Side-chain replacements in a minibinder against a Mut7-C RNAse domain protein

Target, a Mut7-C RNAse domain-containing protein from Atribacterota: MRFLADCMLGKLTRWLRILGYDVAYFRNMEDRKLLAIARLEGRILLTKDKALAASGRESAYYVKANSLPEQLLELKQAFGLSFSLPPRCPFCNETLEEISPEEARKNLPLFVALSFTTFRRCPSCQRTFWPGTHWQRIHRLCQEFLGESPSSIQEDFNSG

Starting binder, 63 residues: QEFRRKVNRLFDSFVDEFEESGQTDRPEYQEEMDEFLEENFDDDELREAFRAELEFYFELFFD

The site on the target included a ridge around Pro109 and Phe111, a hydrophobic patch around Trp15, Phe91 and His134, and the basic residues Arg14, Arg137 and Arg140. The binder met it with its first and third helices. All structures here, and every gain, loss or tie, were computational estimates rather than measurements. Each variant was built on the reference, the best design up to that point, and compared with it.

The first variant carried F56S. The binder's Phe56 had rested against the target's Phe91, Phe129, His134 and Trp135. This binder was predicted to bind more weakly than the reference. It could not be placed on the target with confidence, probably because serine left an aromatic pocket unfilled.

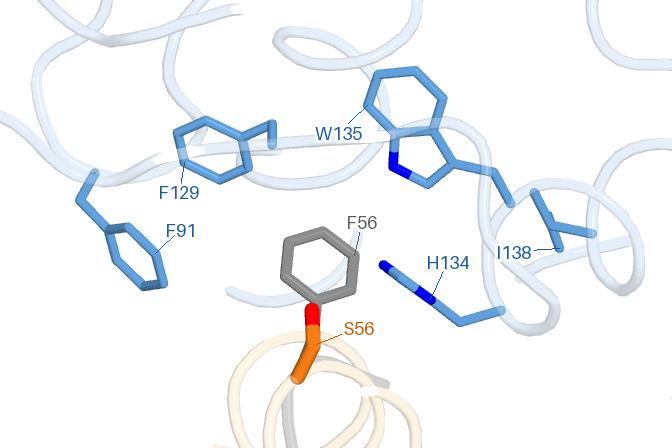
F56S beside the target's Phe91, Phe129, His134 and Trp135, with the old side chain gray, the new one orange and target residues blue. Dashes in these pictures mark polar contacts in a single prediction; the text follows the consensus of the predictions, so the two can differ.

E48W and A52L came together. Glu48 had touched the target's Pro109, and Ala52 its Trp130. Predicted affinity was higher than the reference's, and both were carried forward. Trp48 covered the target's Leu108 and Pro109, while Leu52 bridged Pro109 and Trp130. Larger hydrophobic side chains likely buried more of this ridge, though their shares could not be separated.

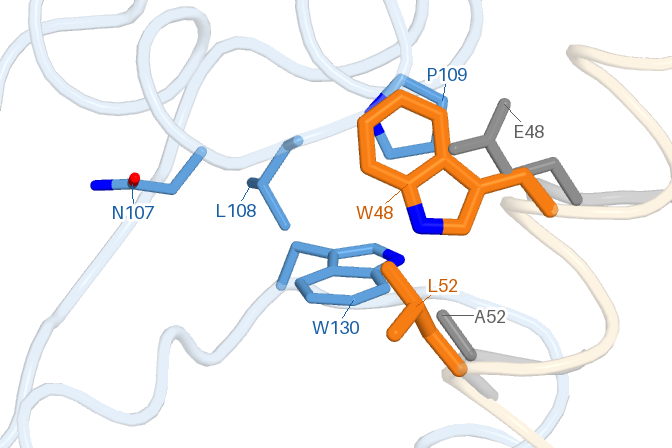
E48W and A52L with the target's Leu108, Pro109 and Trp130.

F11I replaced a ring that lay against the target's Thr133, His134 and Arg137. The variant was dropped, being expected to bind worse. Ile11 reached only Thr133, and the binder's Tyr57 lost its hydrogen bond to the target's Arg137. The shorter, branched side chain apparently could not span the same surface.

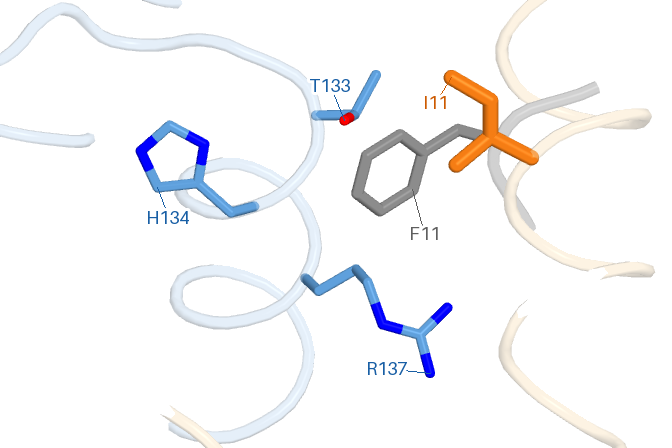
F11I with the target's Thr133, His134 and Arg137.

Y57F was evaluated next. Tyr57 had hydrogen-bonded to the target's Arg137 and packed against Arg137, Ile138 and Leu141. Modelled binding was weaker than the reference's. Phe57 kept no consistent contact, suggesting that the hydroxyl helped hold the ring in place.

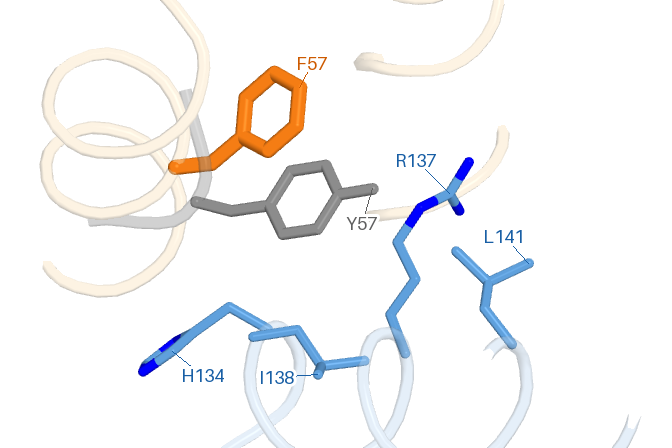
Y57F with the target's Arg137, Ile138 and Leu141.

N8T changed an asparagine hydrogen-bonded to the target's Gln136. Computed affinity was similar, and the reference stayed. Thr8 only grazed the target's Thr133, Gln136 and Arg140, so that hydrogen bond seemed to contribute little.

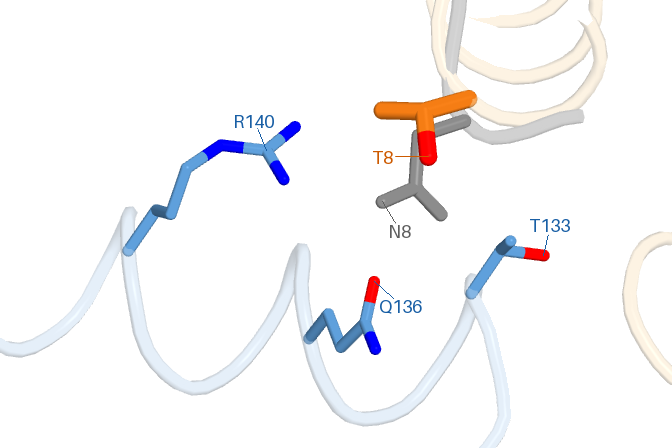
N8T with the target's Thr133, Gln136 and Arg140.

R4K was paired with E59I. Arg4 had brushed the target around Ser115 and Phe116. Glu59 had a salt bridge to the target's Arg127, a contact with Phe91 and a backbone hydrogen bond to Arg14. The pair was discarded, with much worse predicted binding. Lys4 remained peripheral, and Ile59 lost only the salt bridge. A branched side chain may have fitted poorly at 59, but the contacts did not settle the cause.

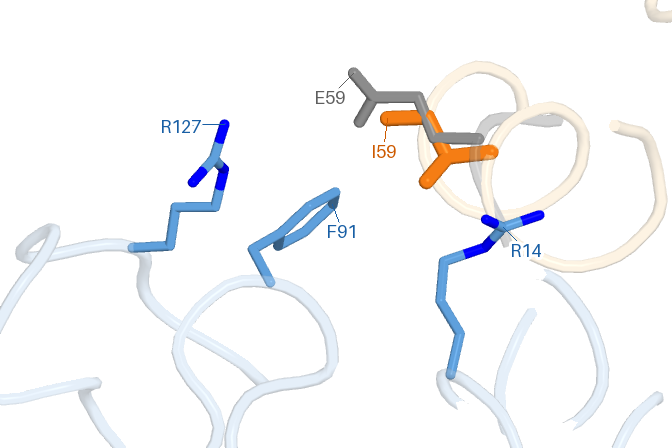
E59I with the target's Arg14, Phe91 and Arg127.

The next variant combined W48M and E53Y. Trp48 had covered the target's Leu108 and Pro109, while Glu53 had hydrogen-bonded to its Trp130 and Thr133 and nestled against Gly132 and His134. This binder was predicted to bind far more weakly, and no reliable pose emerged. Tyrosine plausibly crowded a snug polar site, though losing the tryptophan could also have mattered.

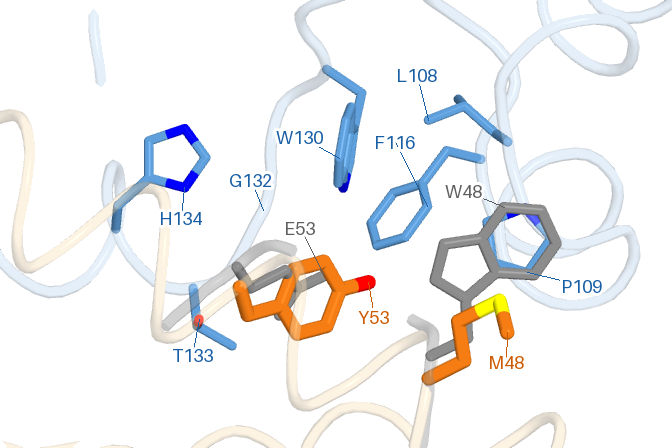
E53Y and W48M with the target's Leu108, Pro109, Trp130, Thr133 and His134.

R4L and D12N altered the lightly engaged Arg4 and an aspartate that formed salt bridges with the target's Arg137 and Arg140. Predicted affinity fell below the reference's. Leu4 settled against the target's Phe116, and Asn12 made a hydrogen bond to Arg137 in place of the bridges. Either replacement could have been responsible, since each removed a charge.

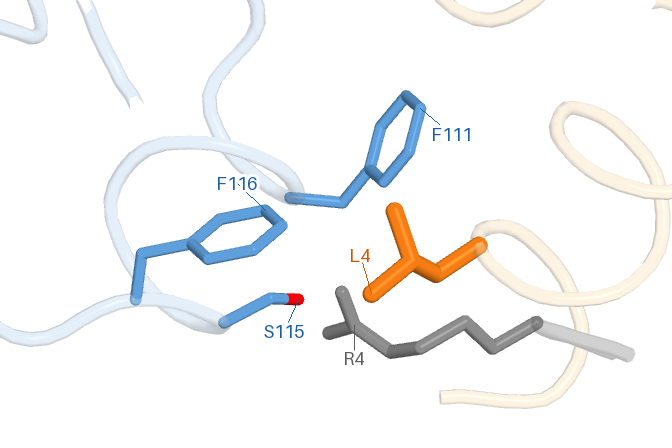
R4L with the target's Phe111, Ser115 and Phe116, the old binder laid onto the new pose.

V7F was combined with E59A. Val7 had touched the target's Thr133, and Glu59 its Arg14, Phe91 and Arg127. The variant was a keeper, expected to bind better, and became the reference. Phe7 lay against the target's Phe111, as the binder's Arg4 now did, while the binder's Phe3 drew away. Ala59 retained the Phe91 contact and the backbone bond to Arg14. The new aromatic packing may have helped, although neither replacement was tested alone. The Arg127 salt bridge was evidently dispensable, making its loss an unlikely sole explanation for the R4K and E59I result.

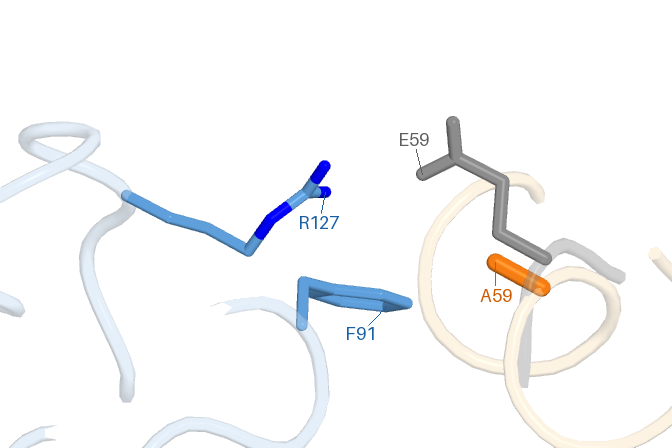
E59A with the target's Phe91 and Arg127.

Y57F was evaluated with L60M. Tyr57 still hydrogen-bonded to the target's Arg137. Leu60 had sat among its Trp15, Ile18, Pro90, Phe91 and Ile138, with backbone bonds to Arg14 and Trp15. Modelled binding was weaker than the reference's. Phe57 kept only packing against Arg137, and Met60 lost Phe91, Ile138 and the bond to Arg14. Y57F had already been unfavorable alone, so the methionine's part was unclear.

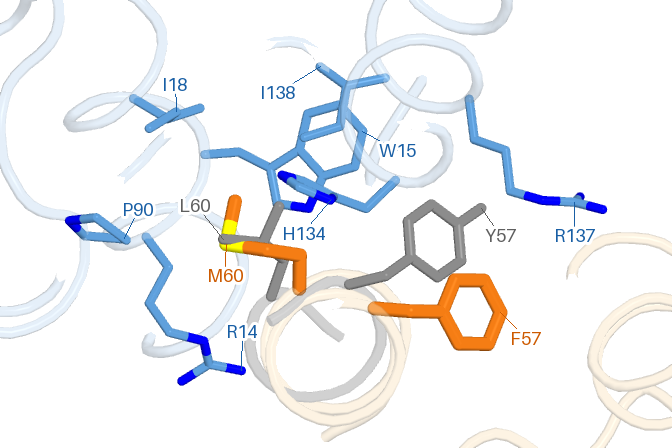
L60M and Y57F with the target's Trp15, Ile18, Pro90, Arg137 and Ile138.

V15I came with E45K. Val15 had touched the target's Arg137, while Glu45 had lain against its Pro109 and hydrogen-bonded to the Leu110 backbone. Computed affinity was much lower. Ile15 kept its contact, but Lys45 lost the hydrogen bond, and the binder's Leu52 slipped off Pro109. Lysine cannot accept a bond from a backbone amide as glutamate can, a plausible cause that the pairing left unproven.

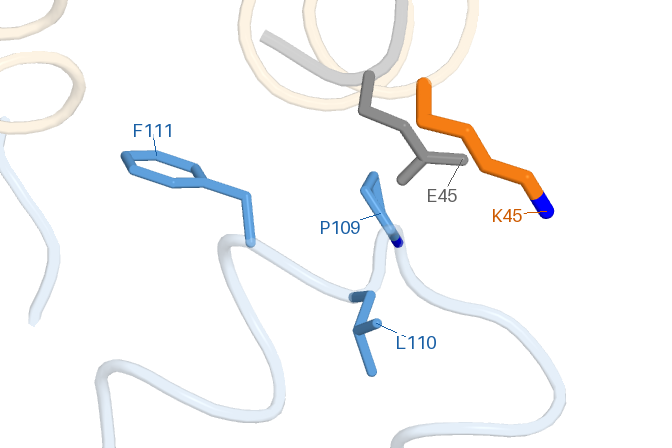
E45K with the target's Pro109, Leu110 and Phe111.

F3E replaced a ring that by now only skimmed the target's Phe111. The variant was kept as the new reference, with better predicted binding. Glu3 packed against Phe111, and the binder's Arg4 gained a hydrogen bond to that residue's backbone. Removing an underused ring may have let this end of the helix seat more closely.

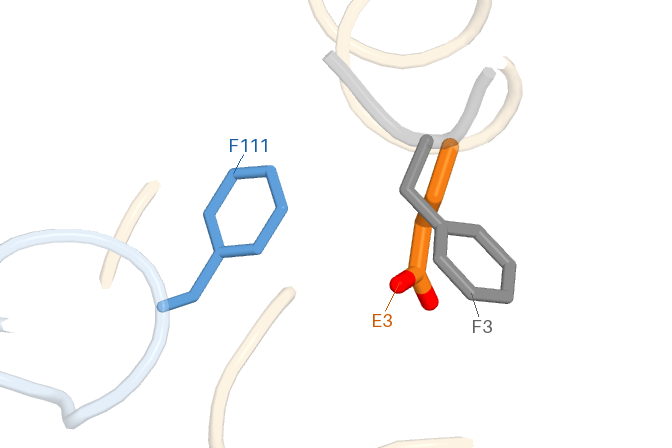
F3E with the target's Phe111.

R4L and Y57F were evaluated together. Arg4 now hydrogen-bonded to the target's Ser115 and Phe111 backbone and packed against Phe111 and Phe116. Tyr57 held its Arg137, Ile138 and Leu141 contacts. This binder was predicted to bind more weakly than the reference. Leu4 preserved the packing without the hydrogen bonds, and Phe57 touched only Arg137. Lost polar anchoring was a likely reason, and the tyrosine replacement alone might have sufficed.

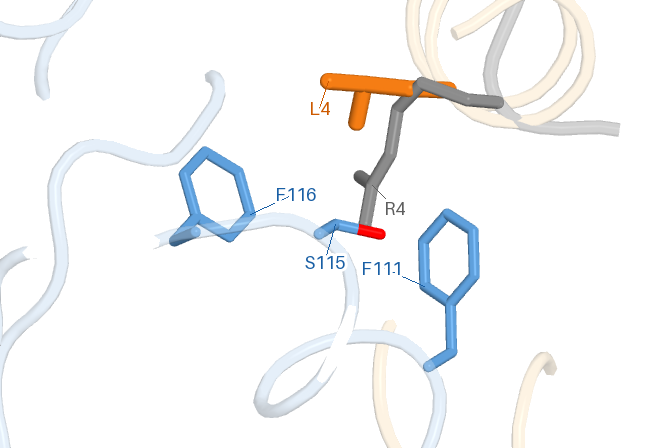
R4L with the target's Phe111, Ser115 and Phe116.

R4K and D12N changed that same arginine and the aspartate bridging the target's Arg137 and Arg140. Expected affinity was similar, so the reference stood. Lys4 lay along the target's Phe111, Ser115 and Phe116, and Asn12 hydrogen-bonded to Arg137. Neither the arginine's hydrogen bonds nor the aspartate's charge appeared essential. This hinted that leucine had been the greater liability in the R4L and D12N pair, though the reference had since changed.

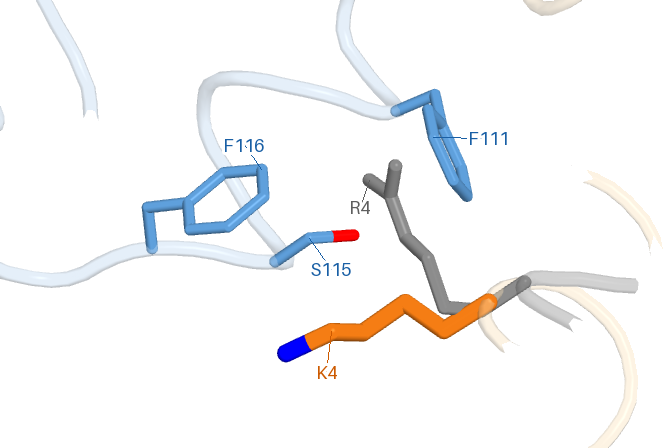
R4K with the target's Phe111, Ser115 and Phe116.

F56M replaced the ring enclosed by the target's Pro90, Phe91, Phe129, His134, Trp135 and Ile138. The variant was dropped, as it was modelled to bind much worse. Met56 no longer reached Pro90, Trp135 or Ile138. Taken with F56S, this suggested that the pocket needed a broad aromatic shape as well as hydrophobicity.

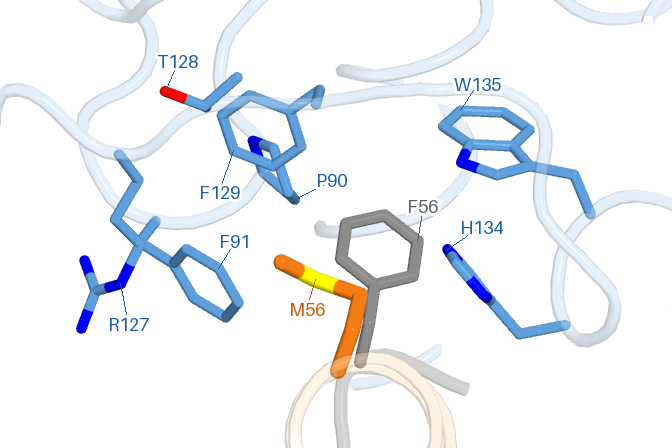
F56M with the target's Pro90, Phe91, Phe129, His134 and Trp135.

D12Y was evaluated alone, at the aspartate paired with the target's Arg137 and Arg140. This binder was predicted to bind far more weakly than the reference. Tyr12 left both arginines for a hydrogen bond to the target's Thr133 backbone, and the binder's Asn8 lost its own bond to Thr133. Since asparagine had been tolerated once, bulk and the loss of any bond to Arg137 probably mattered more than charge alone.

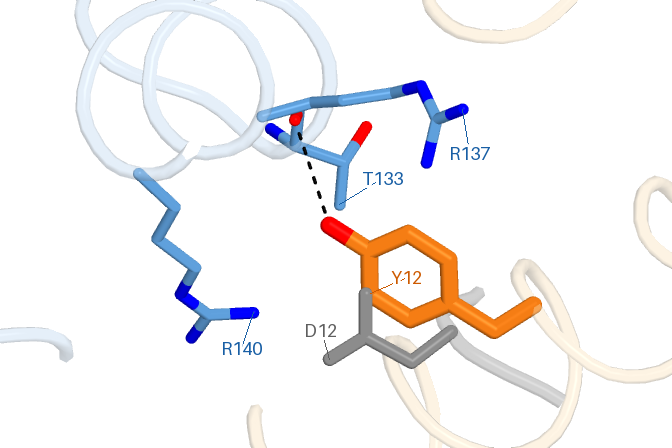
D12Y with the target's Thr133, Arg137 and Arg140.

D12N was paired with L60M, changing that aspartate and the leucine in the target's hydrophobic patch beside Trp15. Computed affinity was lower. Asn12 again hydrogen-bonded to the target's Arg137, while Met60 again lost Phe91 and the backbone bond to Arg14. The earlier tie with D12N pointed tentatively to methionine fitting less well than leucine.

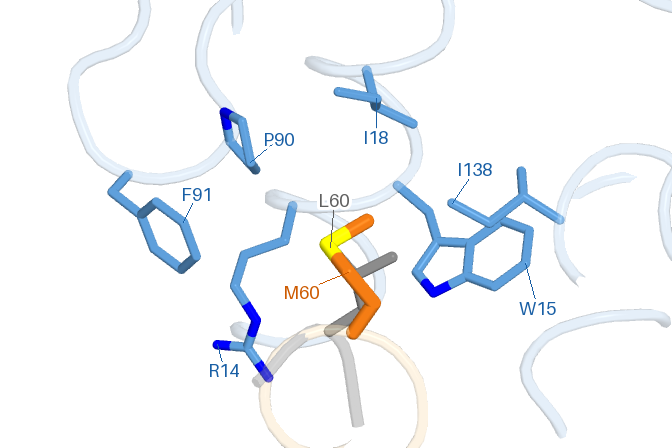
L60M with the target's Arg14, Trp15, Pro90, Phe91 and Ile138.

F11L was combined with D12A. Phe11 had rested on the target's Thr133 and His134, and Asp12 had bridged its Arg137 and Arg140. The variant was rejected, with much worse predicted binding. Leu11 reached only Thr133, as isoleucine had, and Ala12 scarcely met Arg137. Weakening two adjacent anchors probably loosened the first helix.

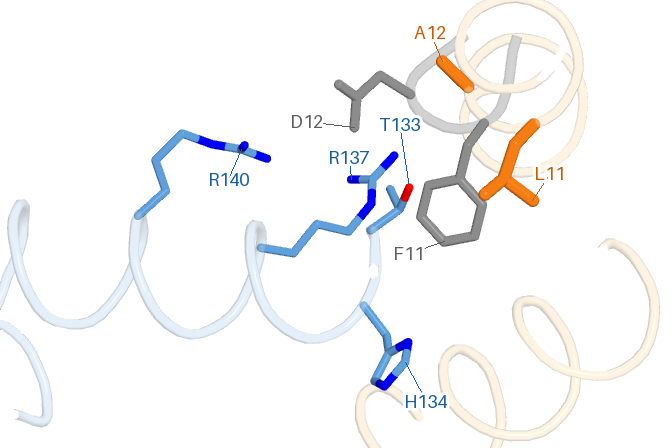
F11L and D12A with the target's Thr133, His134, Arg137 and Arg140.

The best design carried F3E, V7F, E48W, A52L and E59A. It had a confidently modelled interface and was predicted to bind far better than the start.

Final binder: QEERRKFNRLFDSFVDEFEESGQTDRPEYQEEMDEFLEENFDDDELRWAFRLELEFYFALFFD

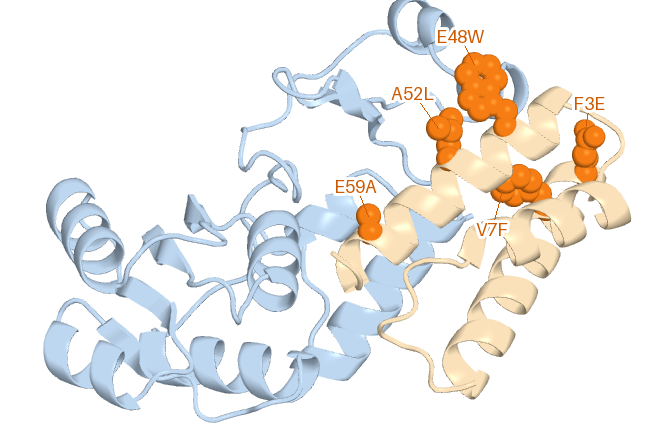
The final complex, with the target pale blue, the binder pale orange and side chains differing from the start as orange spheres.

For this target, the predictions favored a third helix with phenylalanine at 56 in the aromatic pocket, tyrosine at 57 bonded to the target's Arg137 and, less certainly, leucine at 60 beside its Trp15. Large hydrophobic side chains at binder positions 48 and 52 suited the target's Pro109 and Trp130. Glutamates at 45 and 53 supplied hydrogen bonds, and alanine sufficed at 59, though these were judged only in pairs.

On the first helix, they favored phenylalanine at 11 against the target's Thr133 and His134, and aspartate, or possibly asparagine, at 12 facing its Arg137. Around the target's Phe111, the preferred binder combination was glutamate at 3, a long basic side chain at 4 and phenylalanine at 7. They argued against giving up the rings at 11 or 56, removing the hydroxyl at 57, or placing tyrosine at 12. Tyrosine at 53, lysine at 45, isoleucine at 59 and leucine at 4 were also suspect, each having appeared only in pairs predicted to bind worse.